The starting design is a 75-residue helical minibinder set against galactoside O-acetyltransferase from Vibrio parahaemolyticus.

Target sequence: MEVIYTMKHNCFFLFVLFRKLFEFIKDFRRKCDKGYYRYIYRIPTSFIAGYSVNIHGEGELIVGENSYIGTNSAINLAKECSVSIGDNVSISHNVRIYTTTKESIKDPCGNSKVRNRDVNIGNNVWVGANVVVLPGVTICDNVTIGANSVVYKSIETPGVYTSSTMNFIKGY

Starting binder sequence: SLSAREELRLAAQAVREQGSLSFEERMAYGQAILEATKEEAEQFSEDDAENLLLAGRTIRDGDYDEFLRFAEKVQ

This is the structural model for those sequences.
Amino acid sequence: MEVIYTMKHNCFFLFVLFRKLFEFIKDFRRKCDKGYYRYIYRIPTSFIAGYSVNIHGEGELIVGENSYIGTNSAINLAKECSVSIGDNVSISHNVRIYTTTKESIKDPCGNSKVRNRDVNIGNNVWVGANVVVLPGVTICDNVTIGANSVVYKSIETPGVYTSSTMNFIKGY
Amino acid sequence: SLSAREELRLAAQAVREQGSLSFEERMAYGQAILEATKEEAEQFSEDDAENLLLAGRTIRDGDYDEFLRFAEKVQ
């Protein structure tokens, strides 16, 4: 414990002060982001967010009451699309919600065709950490999604879901 | 029944002593904080209520560093 602070007191003291300053800046940034998102999107005051949440794009975001989005999560709001999130939704940390995907087929000018599709998340949904939600997905009410899952198709039945388990391949 | 601050204090102590919690423990502590905070909503400033709610949600997620950060901000 004390070793961190005994060897080079002046250097370590300055690093402690700088770390405290950076923590204050993170807190201030989070408040600013919350205010900015409330101004840009229709978000109720009961929507709360962790640190470094990135909500971006020209589309619409609709969030019900008492919903939460965790640290480092992101919502992509493609033009003319919406993401809807119901009441009492927990979106854990490092979650990605996409409304855009690219098709491999090019238009006559050689450009990639982009597909934009809505995402709808119902009420009382818990999205586990590091989950990816792909464009066009609808998640019904009362669903729990296990961490590290990829949600590539709609969920129409309440319950607990996960998209992968560890598979034994071979021993050493 | 315990107040929101007392539930928060017990949860923070458990996290500091154990380092990590079982799924059942995380859910129990998180739910207790969230329920107590909602029952006591008029007793808290907007900032304290938000930090209590974030603490309850982050402990359920197993994000203990973020949980402790929000727990320490409640006055």

The binder's third helix runs from the target's helical Lys31 and Lys34 across loops bearing Ile48, Tyr68 and Ser92. Its fourth helix faces the target's Asp27, Tyr51 and Thr71, while Phe23 and Met27 of its second helix rest on the target's Trp126. All structures and effects described here are a model's predictions, plausible but not checked by experiment. Each trial changes the binder and is compared with the incumbent, the best design so far.

Trial 1 is E50Y/D61S/K73R. In the binder, Glu50 forms a salt bridge with the target's Lys34 and touches its Ile48, Asp61 hydrogen-bonds to the target's Tyr68, Ser92 and Trp126, and Lys73 pairs with the target's Asp27. The combination is predicted to weaken binding greatly. The model cannot place the variant reliably, though removing two well-connected carboxylates is a plausible cause.

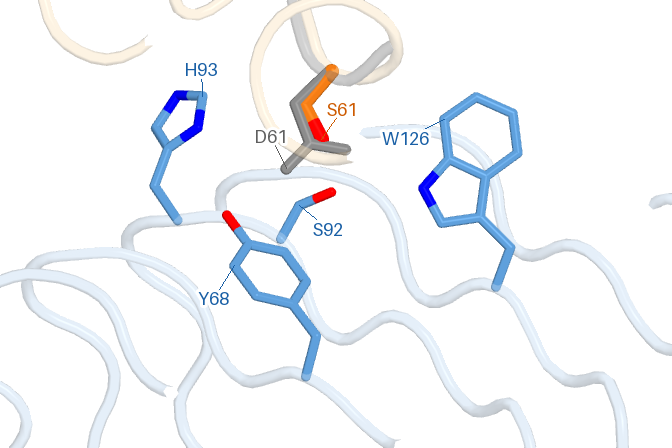
D61S, overlaid on the earlier pose, with the old side chain in gray, the new in orange and the target's Tyr68, Ser92, His93 and Trp126 in blue. In every panel, a dashed line is a polar contact in that particular model; some don't hold up in repeat predictions, and the text doesn't count them.

Trial 2, E50P/E66L/K73Y, replaces the same Glu50 and Lys73, along with Glu66, which hydrogen-bonds to the target's Thr71. This variant is predicted to bind more weakly. Its pose is uncertain, but all three charges are gone, and proline may also distort the third helix.

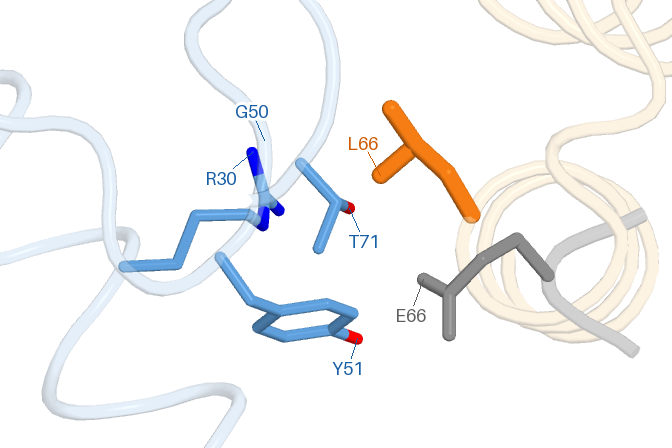
E66L beside the target's Arg30, Gly50, Tyr51 and Thr71.

In trial 3, D47L/R57Y, the binder's Asp47 starts out paired with the target's Lys31. Its Arg57 lies against the target's Tyr68 and hydrogen-bonds to Ser90 and the Asn66 backbone. The changes are predicted to be about neutral. Leu47 touches the target's Asp27 and Arg30, Tyr57 keeps only the Tyr68 contact, and the second helix loses touch with Trp126. New salt bridges from the binder's Glu46 to the target's Lys34 and Arg38 may offset the losses.

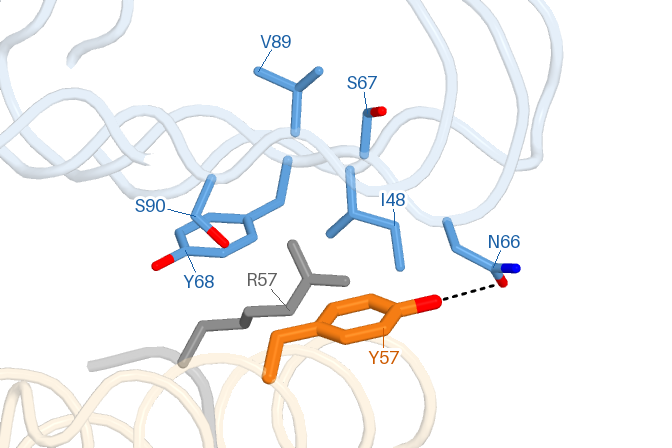
R57Y among the target's Asn66, Tyr68, Val89 and Ser90.

Trial 4 tests F23M/L54N/F70Q. The binder's Phe23 covers the target's Trp126, Leu54 sits against its Ile48 and Tyr68, and Phe70 meets its Tyr51. By the model, the variant is far less likely to bind. No dependable pose emerges; making two hydrophobic contacts polar and losing an aromatic ring at a third could explain the decline.

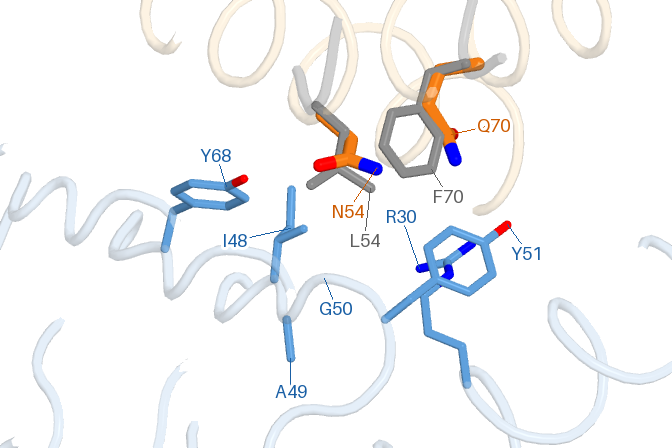
L54N and F70Q near the target's Ile48, Tyr51 and Tyr68.

Trial 5, E50A/E66D, shortens the binder glutamates that reach the target's Lys34 and Thr71. It is predicted to destabilize the complex severely, and the new contacts cannot be trusted. Aspartate keeps its charge while alanine cannot form a salt bridge, so suspicion falls on position 50.

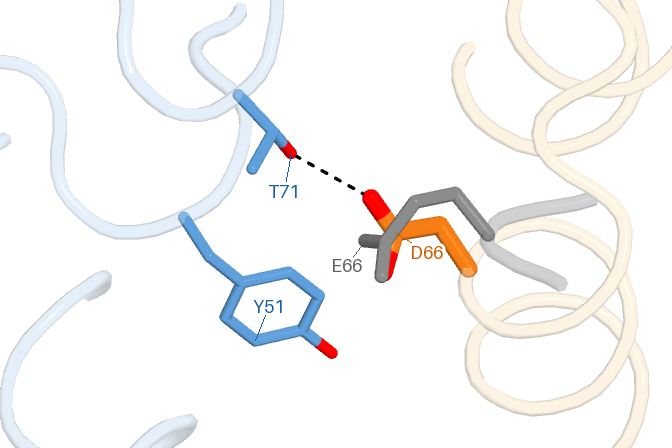
E66D next to the target's Tyr51 and Thr71.

Trial 6 is D63G/R69M. The binder's loop residue Asp63 touches the target's His93, while Arg69 lies on the target's Tyr51, paired with its Glu23 but close to its positively charged Lys26. Predicted binding is essentially unchanged. Gly63 hardly reaches His93, Met69 stays on Tyr51, and the hydrogen bond to Thr71 disappears as the binder's Thr58 gains one to Tyr68. Methionine removes both an attraction and a repulsion, which may roughly cancel.

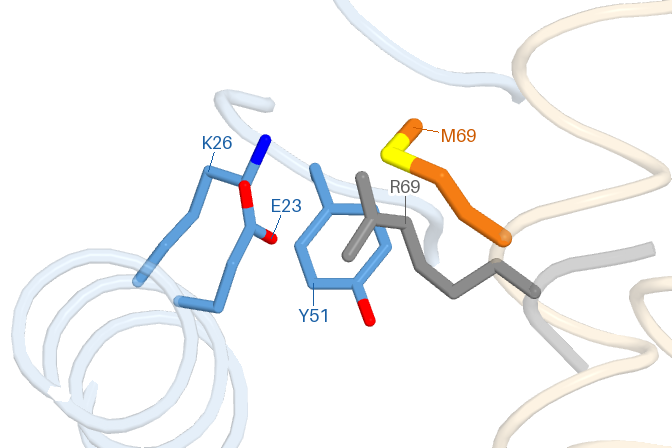
R69M with the target's Glu23, Lys26 and Tyr51.

Trial 7 combines E50Q/L54M/D61T, at the third-helix residues that meet the target's Lys34, its Ile48 and Tyr68, and its Ser92 region, respectively. The result is predicted to be strongly deleterious. With no clear pose, blame cannot be assigned, but neutral polar groups may be poor substitutes for the two carboxylates.

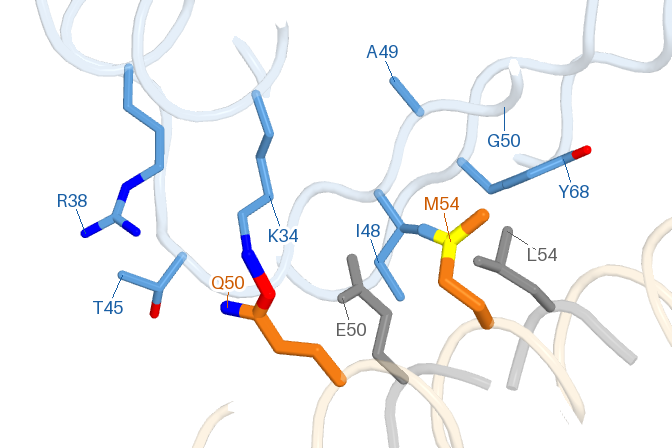
L54M and E50Q near the target's Lys34, Ile48 and Tyr68.

Trial 8, R57M/E66D, changes the arginine that bonds to the target's Asn66 and Ser90 and the glutamate that bonds to its Thr71. The variant is predicted to bind more tightly and becomes the incumbent. Met57 gives up the hydrogen bonds but stays against Tyr68, and Asp66 keeps the Thr71 bond while touching Tyr51. The binder's Asp61 exchanges its Trp126 bond for bonds to the side chain and backbone of the target's His93. A closer fit along these loops may be responsible, though neither change is isolated. Tolerance of E66D here further implicates E50A in trial 5.

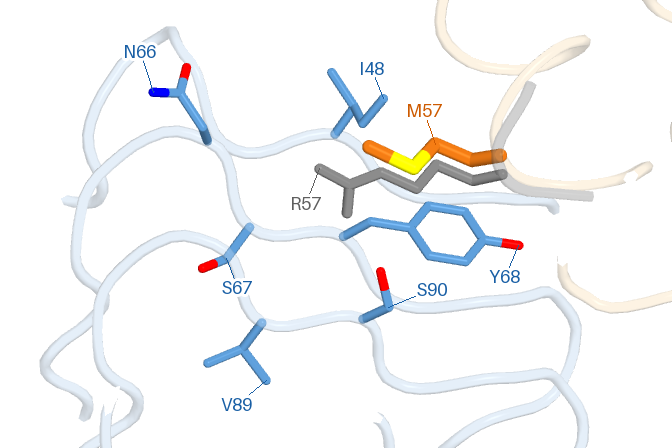
R57M facing the target's Asn66, Tyr68 and Ser90.

Trial 9 brings R69M/F70H. In the incumbent, Arg69 sits near the target's Glu23 and Lys26, and Phe70 lies against its Arg30 and Tyr51. The pair is predicted to weaken binding sharply, leaving the pose unresolved. Since R69M was tolerated in trial 6, albeit in another background, the smaller, more polar ring at position 70 is the likelier cause.

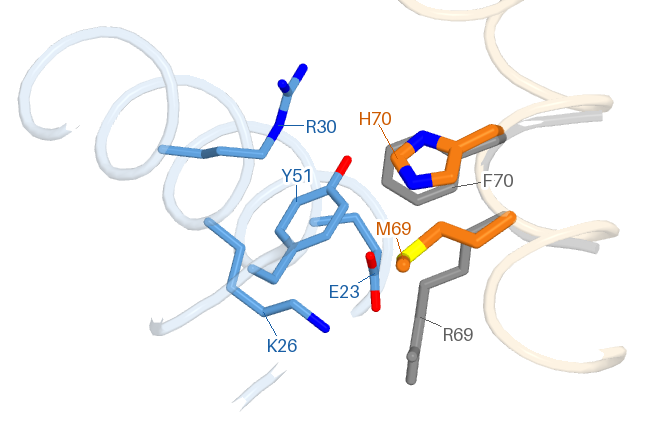
R69M and F70H beside the target's Glu23, Lys26, Arg30 and Tyr51.

In trial 10, D66S/K73L, the outgoing Asp66 contacts the target's Tyr51 and Thr71, and Lys73 forms a salt bridge with its Asp27. These changes are predicted to stabilize the complex, and both are kept. Ser66 preserves the Thr71 hydrogen bond, and Leu73 rests against Asp27 without a charge. The binder's Asp63 now also bonds to Thr71, and its Leu54 reaches the target's Ala49. Small serine may let the neighbors settle closer, while the old salt bridge appears dispensable.

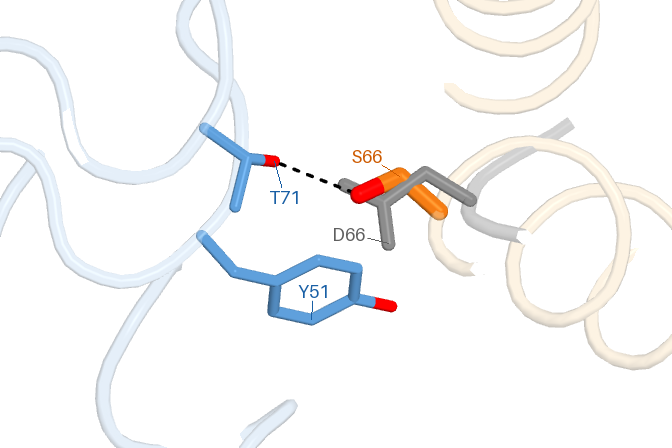
D66S by the target's Tyr51 and Thr71.

Trial 11 is G62P/S66L. The binder's loop residue Gly62 only grazes the target's His93, and Ser66 bonds to its Thr71. The variant is predicted to bind much more weakly and has no credible pose. Leucine cannot supply that hydrogen bond, and proline may block a turn that glycine permits.

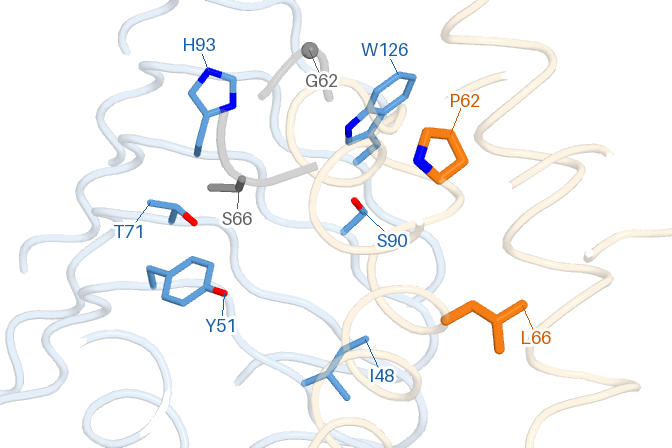
S66L and G62P, overlaid on the earlier pose, near the target's Tyr51, Thr71 and His93.

Trial 12 tests K38E/M57R/R60Q. The binder's Lys38 has no lasting target contact, Met57 lies on the target's Tyr68, and Arg60 just brushes its Trp126. The set is predicted to strengthen binding, so all three changes pass to the new incumbent. The restored Arg57 keeps the Tyr68 contact and hydrogen-bonds to the target's Ser90 and the backbones of Asn66 and Val89. Glu38 and Gln60 add no contacts, although less positive charge may suit this lysine- and arginine-bearing site. Arginine's bonds offer the most direct explanation, and suggest that methionine need not have driven the gain in trial 8.

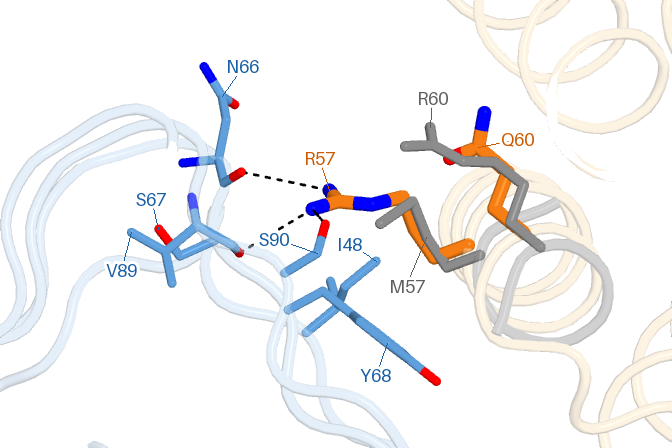
M57R and R60Q with the target's Asn66, Tyr68, Val89 and Ser90.

Trial 13 is E50D/D61Q. The binder's Glu50 now pairs with both Arg30 and Lys34 of the target, and Asp61 nestles against its Tyr68, Ser92 and His93, hydrogen-bonding to the tyrosine and histidine. The model makes binding far less likely and settles on no firm pose. A shorter reach at 50 could hurt, as could a longer, uncharged residue at 61.

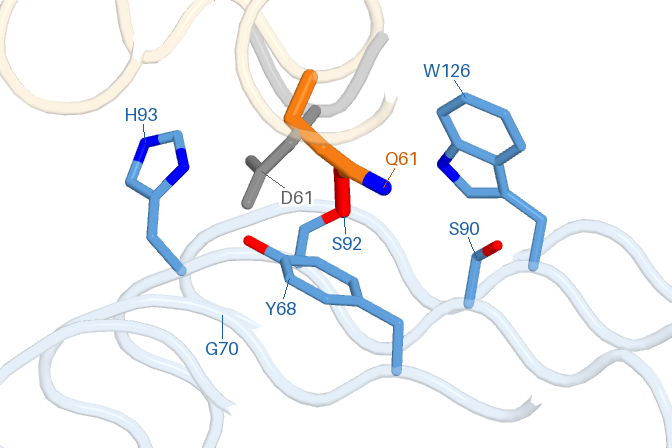
D61Q among the target's Tyr68, Ser92, His93 and Trp126.

Trial 14, F23Y/E50D, changes the ring on the target's Trp126 and the same doubly paired glutamate. It is predicted to be deleterious. Tyr23 still meets Trp126, and Asp50 keeps both salt bridges but no longer lies snugly against Lys34. The binder also gains a hydrogen bond from Asn51 to the target's Arg30 and a salt bridge from Arg69 to its Glu23, so the contacts explain the decline poorly. The steeper fall in trial 13 points toward D61Q.

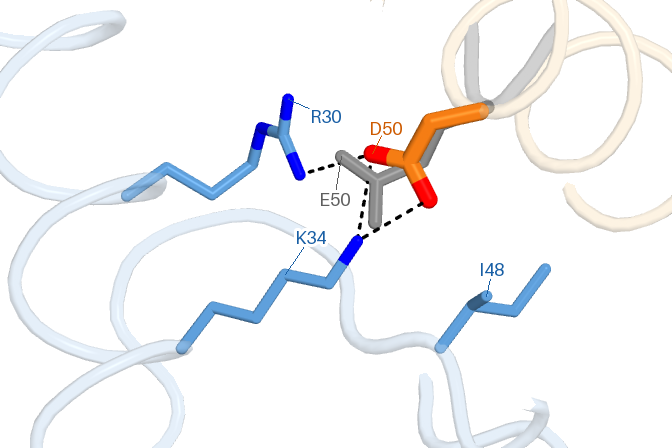
E50D beside the target's Arg30, Lys34 and Ile48.

Trial 15 is F23M/E50R/N51S. The binder's Phe23 covers the target's Trp126, Glu50 bridges its Arg30 and Lys34, and Asn51 makes only glancing contact with Arg30. These changes are predicted to destabilize the complex greatly. The pose is unreliable, but arginine at 50 would probably be repelled by both former partners.

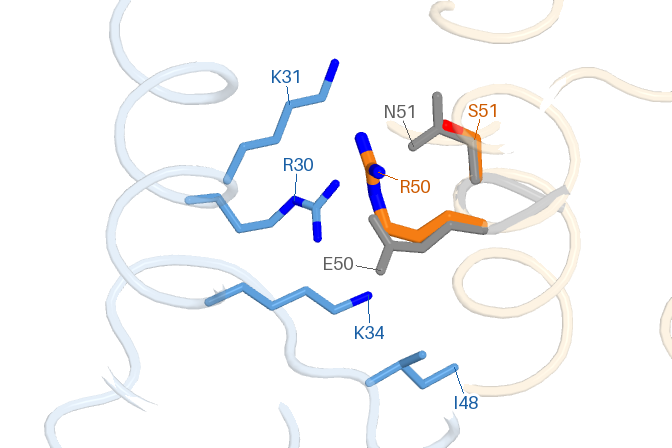
E50R and N51S, overlaid on the earlier pose, near the target's Arg30, Lys31 and Lys34.

The best design is the one from trial 12, which differs from the start by K38E/R60Q/E66S/K73L. It is predicted to bind far more tightly than the start, with a confidently modelled interface.

Final binder sequence: SLSAREELRLAAQAVREQGSLSFEERMAYGQAILEATEEEAEQFSEDDAENLLLAGRTIQDGDYDSFLRFAELVQ

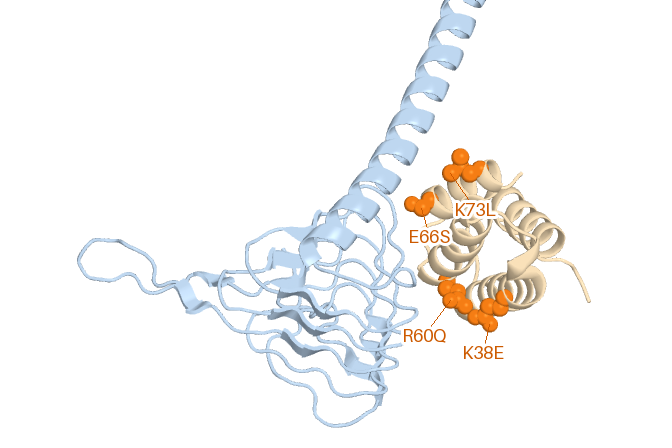
The final complex, with the target in pale blue, the binder in pale orange and side chains that differ from the start as orange spheres.

Against this target, the predictions favor two acidic anchors on the binder: Glu50 facing the target's Arg30 and Lys34, and Asp61 among its Tyr68, Ser92 and His93. Every variant changing either fares worse in the model, though always alongside other changes. They also favor hydrophobic Leu54 on the target's Ile48, Ala49 and Tyr68, Phe70 on its Arg30 and Tyr51, and Phe23 on its Trp126. Binder position 57 accepts several long side chains against Tyr68, with arginine adding hydrogen bonds, and position 66 suits a small polar residue that bonds to Thr71. The salt bridges from binder positions 47, 69 and 73 appear negotiable, and leucine serves at 73. The predictions argue against neutralizing or reversing the anchors' charge, making positions 54 and 70 polar, putting leucine at 66, or introducing proline at 50 or 62.